Side-chain recognition between a minibinder and a ribosomal-protein-alanine N-acetyltransferase

The surface covered by the binder is a stretch of strands, flanked by loops and helices, on the ribosomal-protein-alanine N-acetyltransferase of Desulfurococcales. It mixes aliphatic and aromatic side chains with charged groups and exposed backbone. The binder is a three-helix minibinder of 73 residues. All structures and changes in binding described here are computed, not measured.

Target sequence: MNIVIREFRISDLDSVINIENKCFKPEHRYSKSVFLELFRTYPDCFYVAVIDNLVVGYVICGYIEDFGHIISIAVDPDFQSRGIGKKLLLKTEEILKEKGVRVVYLEVGVSNYRAINLYLKNGYTPITILEKYYGDEDAYLMIKKLYV

Starting binder: MTELERLVRELLALLKELRELRPKDEETYRAIEREVGRLIRRIIRLINGRAEALTEMIRRRYGEFDPDFWKEA

Each step makes substitutions in the reference, the best design so far, and is compared with it. Residues belong to the binder unless assigned to the target.

1. Lys16 to Glu, with Arg59 to Met, is predicted to impair binding greatly. Lys16, in the first helix, hydrogen-bonds to the backbone of target Lys132. Glutamate still lies against target Tyr133 but loses that bond, plausibly because it cannot act as a donor. Arg19 also loses its hydrogen bond to target Tyr30, while Met59 only grazes the target.

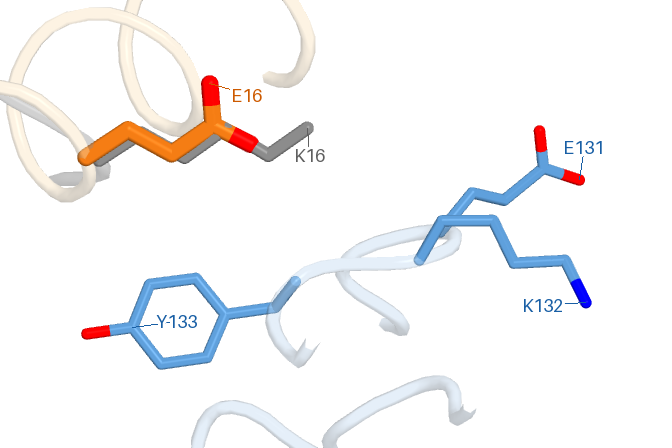
Lys16 to Glu beside target Lys132 and Tyr133, with the old side chain gray, the new one orange and target residues blue. Each close-up shows one of several predicted models, with close polar atoms joined by dashes; some don't hold up in repeat predictions, and the text doesn't count them.

2. The binder with Val8 to Ile and Ala51 to Gly should bind about as avidly as the reference, and is not kept. Either side chain at position 8 rests on target Thr128, and position 51 stays marginal. The bond from Arg19 to target Tyr30 is lost here too, so that loss alone is unlikely to explain step 1.

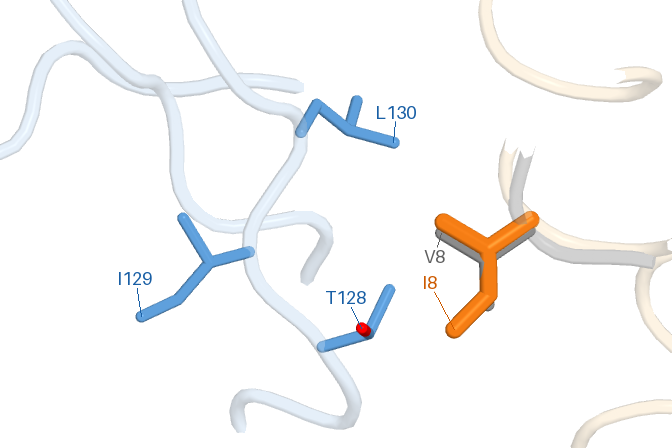
Val8 to Ile beside target Thr128, Ile129 and Leu130.

3. Introduced together, Lys16 to Arg and Arg19 to Gln are a large setback for predicted binding. Arg16 preserves the lysine's contacts, which points to position 19. There arginine reaches the backbone of target His28 and lies among target Tyr30, Tyr133 and Tyr134, rings well suited to its flat cation. Glutamine retains only target Tyr133. In the second helix, Arg30 loses its hydrogen bonds to target Tyr42 and the backbone of target Tyr63.

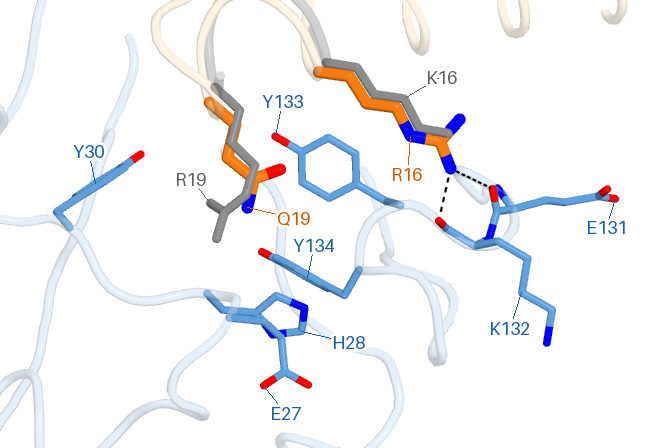
Arg19 to Gln and Lys16 to Arg among target His28, Tyr30, Lys132, Tyr133 and Tyr134.

4. The variant with Arg19 to Tyr, Ile47 to Thr, Arg61 to Phe and Glu72 to Asp is expected to be far less able to bind. Tyr19 reproduces most of the arginine's contacts but lacks its charge. Thr47 largely withdraws from target Ile127, and Arg30 again loses both hydrogen bonds. Any of these changes could contribute.

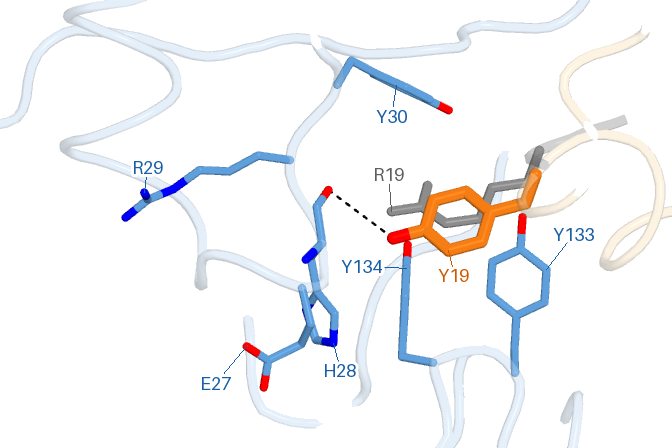
Arg19 to Tyr among target His28, Tyr30, Tyr133 and Tyr134.

5. Arg19 to Ile, Ala51 to His, Tyr62 to Phe and Phe69 to Glu give a computed affinity that is severely compromised. The variant cannot be placed reliably on the target, so its contacts are unknown. Of the residues replaced, only Arg19 is closely engaged in the reference, making its loss the likeliest cause.

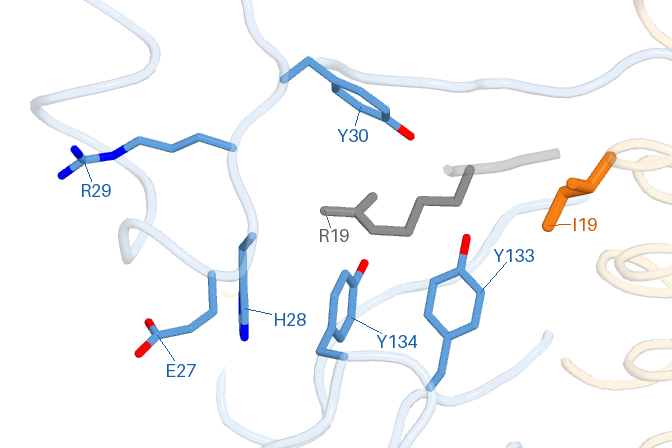
Arg19 to Ile, overlaid on the reference pose, near target Tyr30, Tyr133 and Tyr134.

6. Leu21 to Lys and Arg61 to Met are evaluated next, and the result is modelled as about as tight a binder as the reference, which stays. Neither original residue makes a lasting contact. Lys21 makes none either, and Met61 merely brushes target Tyr140, so the interface is essentially undisturbed.

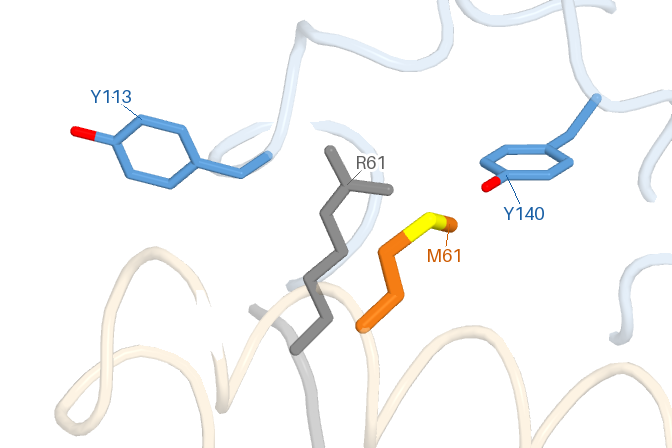
Arg61 to Met near target Tyr113 and Tyr140.

7. Arg30 to Ser, with Arg34 to Asp, sharply impairs predicted binding. Both arginines lie against target Ile64; Arg30 adds its hydrogen bonds, and Arg34 touches target Glu65. No dependable pose emerges for the variant. Shorter side chains presumably give up this packing, and aspartate may be repelled by target Glu65 and Asp66.

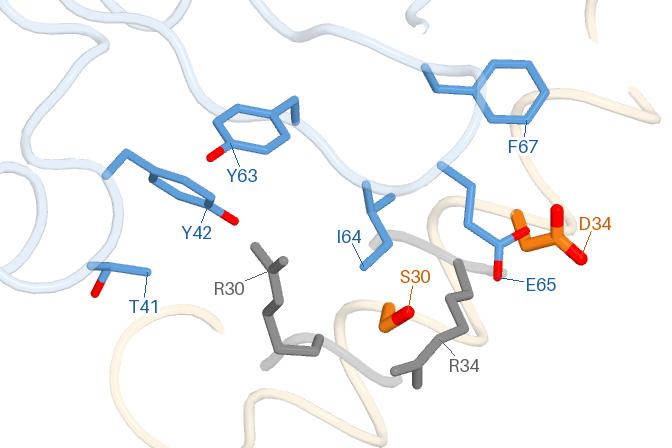
Arg30 to Ser and Arg34 to Asp near target Tyr42, Tyr63, Ile64 and Glu65.

8. The binder with Lys16 to Arg, Glu33 to Ile, Ile44 to Lys and Ala73 to Ile should bind far less avidly than the reference. Its placement is uncertain, leaving only the old contacts as a guide. Isoleucine cannot reproduce the hydrogen bond from Glu33 to target Tyr42, and Lys44 would bring a charge to a hydrophobic contact with target Ile143.

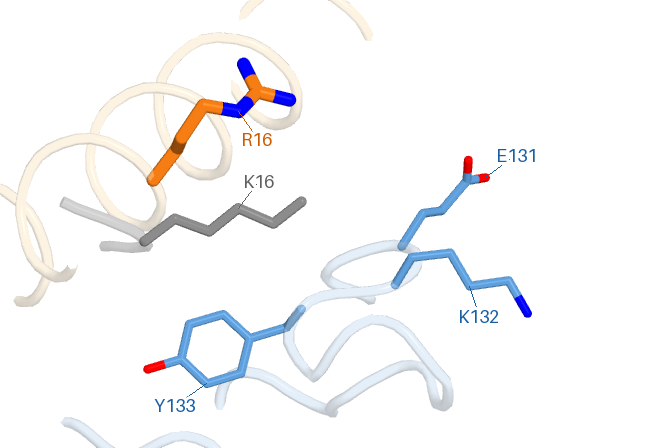
Lys16 to Arg, overlaid on the reference pose, beside target Lys132 and Tyr133.

9. In combination, Arg19 to Met, Glu26 to Tyr, Glu33 to Phe and Tyr62 to Trp are a major setback for modelled binding. Packing grows in places: Phe33 spreads to target His69 and Tyr105, and Trp62 meets target Tyr113 and Ile116. However, the hydrogen bonds of Arg19, Arg30 and Glu33 disappear, as does the salt bridge from Glu26 to target Arg40. The added aromatic surface apparently does not compensate.

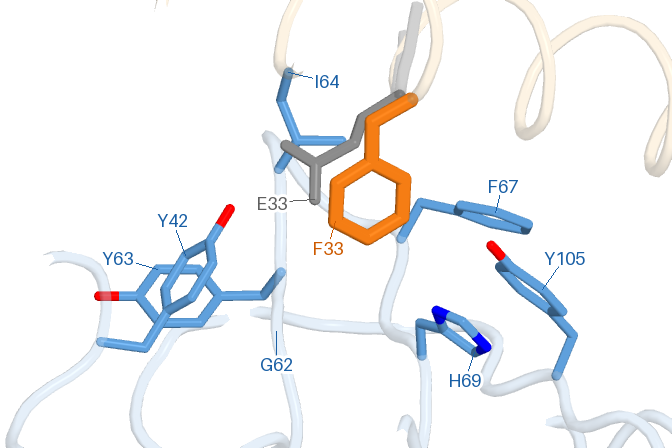
Glu33 to Phe among target Tyr42, Tyr63, Ile64, His69 and Tyr105.

10. Val8 to Ile and Arg61 to Lys are expected to leave the binder about as able to bind as before, and are not retained. Ile8 again sits on target Thr128, and Lys61 only skims target Val110. As in step 2, the extra carbon at position 8 finds no new partner.

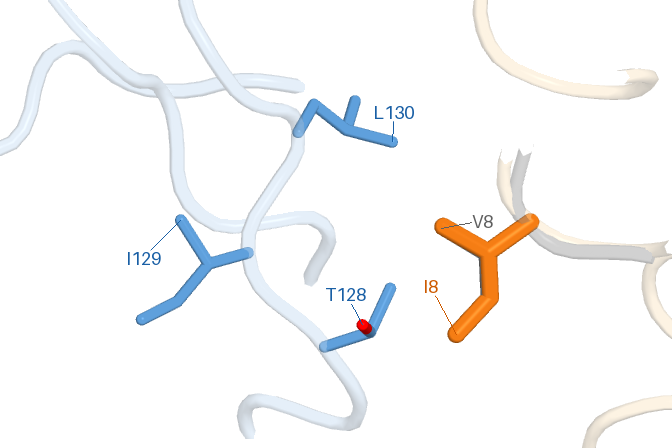
Val8 to Ile alongside target Thr128, Ile129 and Leu130.

11. Arg19 to Leu and Leu21 to Ser give a much reduced predicted affinity, with no well-defined pose. Position 21 makes no steady contact and accepts lysine in step 6, so suspicion falls on Leu19. It offers the target's tyrosines a hydrophobic surface, but neither charge nor hydrogen bonds.

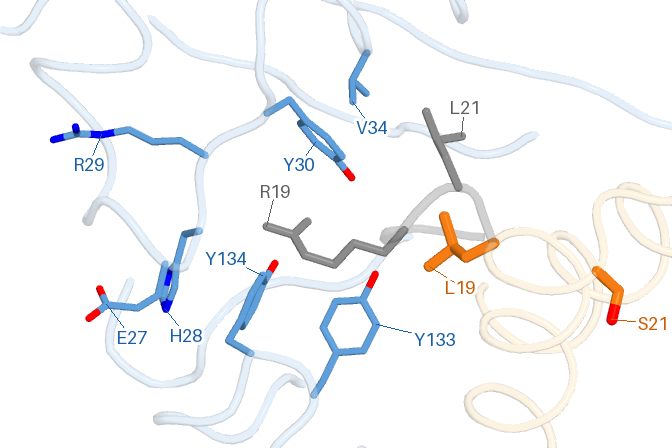
Arg19 to Leu and Leu21 to Ser, overlaid on the reference pose, near target Tyr30, Val34 and Tyr133.

12. With Lys16 to Asp, Arg19 to Val, Tyr62 to Phe and Phe65 to Trp, the result is computed to be a far looser binder than the reference. Its contacts cannot be assigned. The two aromatic positions are peripheral in the reference, so removing both long cations beside target Tyr133 is the more probable cause.

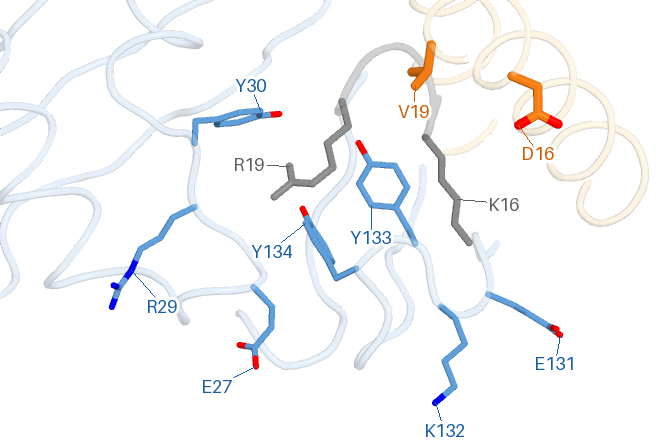
Arg19 to Val and Lys16 to Asp, overlaid on the reference pose, near target Tyr30, Lys132 and Tyr133.

13. Leu15 to Tyr, Glu26 to Arg, Gly37 to Ile and Leu54 to Phe together scarcely move predicted binding, and the reference stands. Tyr15 hydrogen-bonds to target Glu107, Ile37 fills space by target Ile64, Phe67 and Tyr105, and Phe54 extends to target Ile129 and Tyr140. These gains may be offset by losses: the Glu26 salt bridge, the packing of Lys16 on target Tyr133, and the hold of Arg19 on target His28.

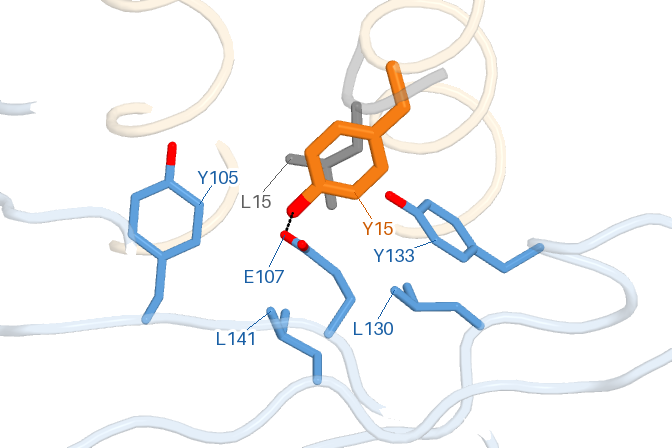
Leu15 to Tyr beside target Glu107, Leu130 and Tyr133.

14. The binder with Arg19 to Val, Arg30 to Trp, Arg59 to Leu and Trp70 to Met should bind much less avidly than the reference. No trustworthy pose is found. Positions 59 and 70 contribute little contact beforehand, so the decline probably reflects replacing two well-engaged arginines at once.

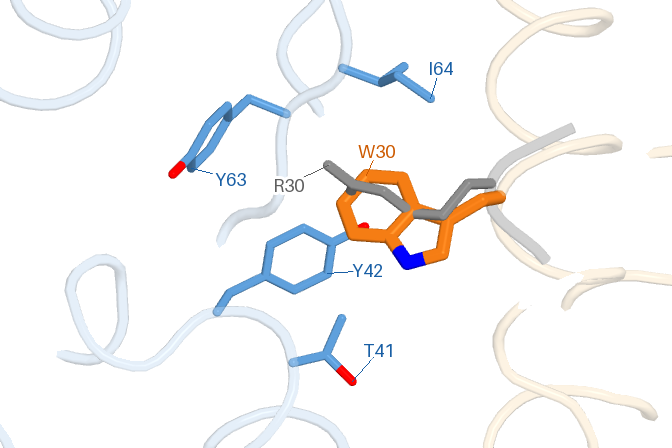
Arg30 to Trp near target Thr41, Tyr42, Tyr63 and Ile64.

15. Introduced together, Arg19 to Tyr, Arg34 to Gln, Gly63 to Ala and Phe65 to His are a large setback for computed binding. Gln34 gains a hydrogen bond to target Glu65, but Arg30 loses both of its own, and Leu12 leaves target Leu130. Tyr19 behaves as in step 4, again suggesting that occupying the arginine's place is not enough.

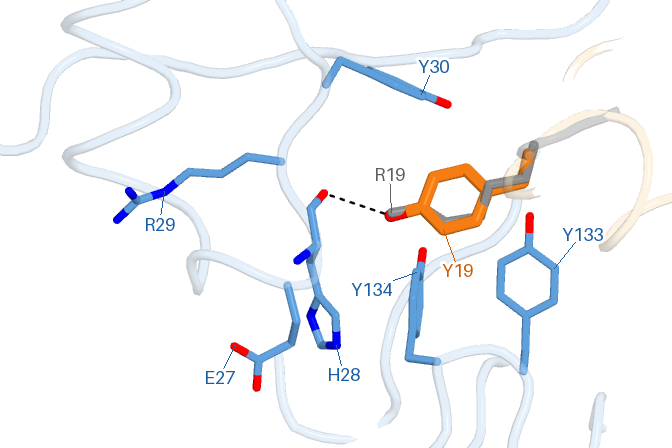
Arg19 to Tyr beside target His28, Tyr30, Tyr133 and Tyr134.

16. The variant with Ile43 to Trp, Leu54 to Ser, Tyr62 to Gln and Ala73 to Glu is predicted to be far less able to bind. Every new residue finds a partner, including Trp43 on target Ile127 and Thr128. Ser54, in the third helix, bonds to the backbone of target Pro126 but gives up target Ile127, and the Arg30 hydrogen bonds are lost. A polar residue may suit this hydrophobic patch poorly, though the contacts do not readily explain so large a decline.

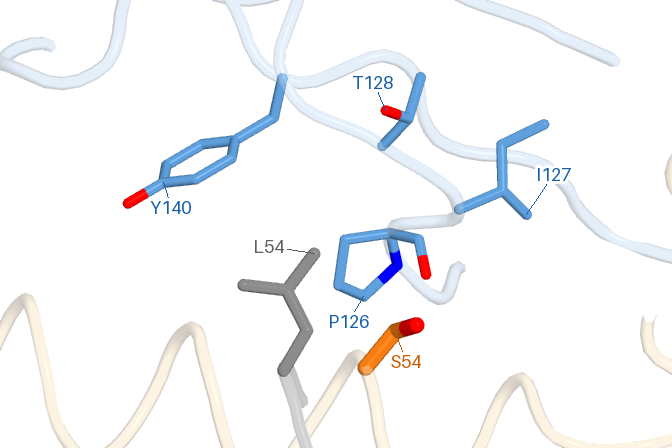
Leu54 to Ser beside target Pro126, Ile127, Thr128 and Tyr140.

17. Lys24 to Arg and Gly37 to Ala give an improved predicted affinity, and the variant becomes the reference. Alanine sets a methyl group against target Phe67, which glycine hardly reaches, and may also steady the second helix. In the preceding loop, Arg24 engages target Glu37 through packing and a backbone hydrogen bond, Arg22 bonds to target Ser33 and Glu37, and Pro23 meets target Val34. Arg19 and Arg30 each give up a hydrogen bond. Either substitution, or both, could account for the gain.

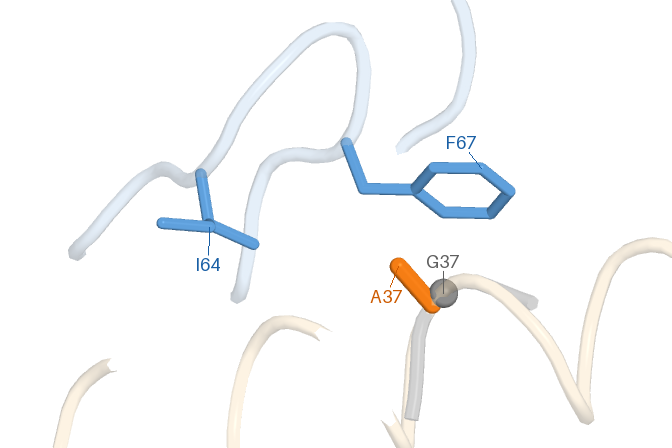
Gly37 to Ala beside target Ile64 and Phe67.

18. Leu12 to Thr, Arg22 to Gly, Ile47 to Ser and Trp70 to Pro are evaluated next, and the result is modelled as a tighter binder, becoming the new reference. Locally, contact mostly shrinks: Thr12 keeps target Leu130 but leaves target Tyr133, Gly22 forfeits the arginine's bonds, and Ser47 only grazes target Ile127. Pro70 is peripheral. Elsewhere, Leu54 gains target Ile129 and Met57 gains target Tyr140. The third helix may seat better, but the contacts single out no substitution as the cause.

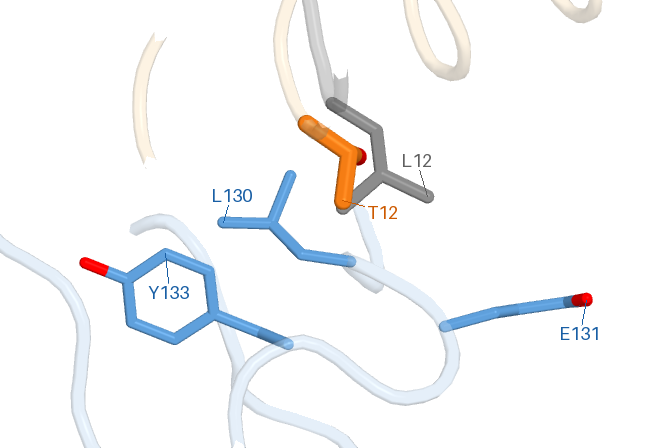
Leu12 to Thr beside target Leu130, Glu131 and Tyr133.

19. Leu11 to Pro, with Leu15 to Lys, greatly impairs predicted binding, and neither is kept. The binder shifts on the target. Lys15 leaves target Glu107 and bonds to target His69, Thr12 slips off target Leu130, and Lys16 loses target Lys132 and Tyr133. Proline probably distorts the first helix, although its effect cannot be separated from that of the new charge.

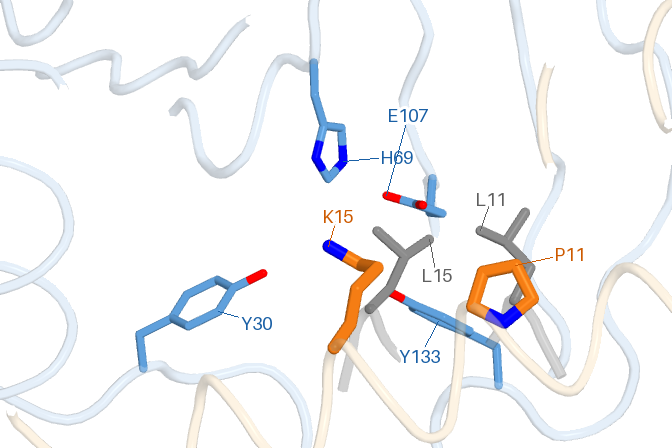
Leu15 to Lys and Leu11 to Pro, with the old binder overlaid on the new pose, near target His69, Glu107 and Tyr133.

The best design overall is that of step 18, predicted to bind better than the start and with a confidently modelled interface. It carries Leu12 to Thr, Arg22 to Gly, Lys24 to Arg, Gly37 to Ala, Ile47 to Ser and Trp70 to Pro.

Final binder: MTELERLVRELTALLKELRELGPRDEETYRAIEREVARLIRRIIRLSNGRAEALTEMIRRRYGEFDPDFPKEA

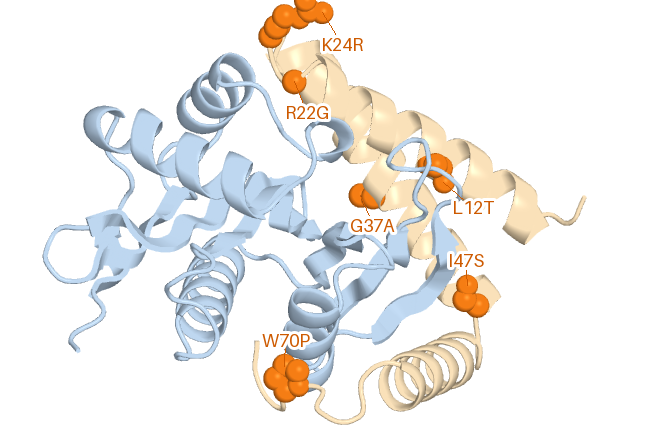
The final complex, with the target pale blue, the binder pale orange and side chains that differ from the start as orange spheres.

Since no substitution is tested alone, the target's preferences are inferred from groups. In the first helix, the predictions most consistently favor arginine at position 19, among target Tyr30, Tyr133 and Tyr134. Its hydrogen-bond partners vary, but every variant lacking it fares far worse, whether the replacement is polar, aliphatic or aromatic. They also favor a long donor such as Lys16 for the backbone of target Lys132, and a large uncharged residue at position 15.

In the second helix, the predictions favor keeping Arg30 and Arg34 against target Ile64, and Glu33 as a partner for target Tyr42. Ala37, Val36, Ile40 and Ile44 supply nonpolar surface for target Phe67, Tyr105 and Ile143, bordered by a salt bridge, never varied here, from Arg41 to target Asp66. In the third helix, they favor a sizeable hydrophobic residue at position 54, supported by Met57 and Ile58, over target Pro126 to Ile129 and Tyr140.

Positions 8, 21, 51 and 61 appear tolerant, and positions 12, 22 and 47 accept smaller residues. The changes the predictions count against are acids at position 16 or 34, proline within the first helix, charged or small polar residues at positions 15, 44 and 54, and added packing that comes at the expense of Arg19, Arg30 or Glu33.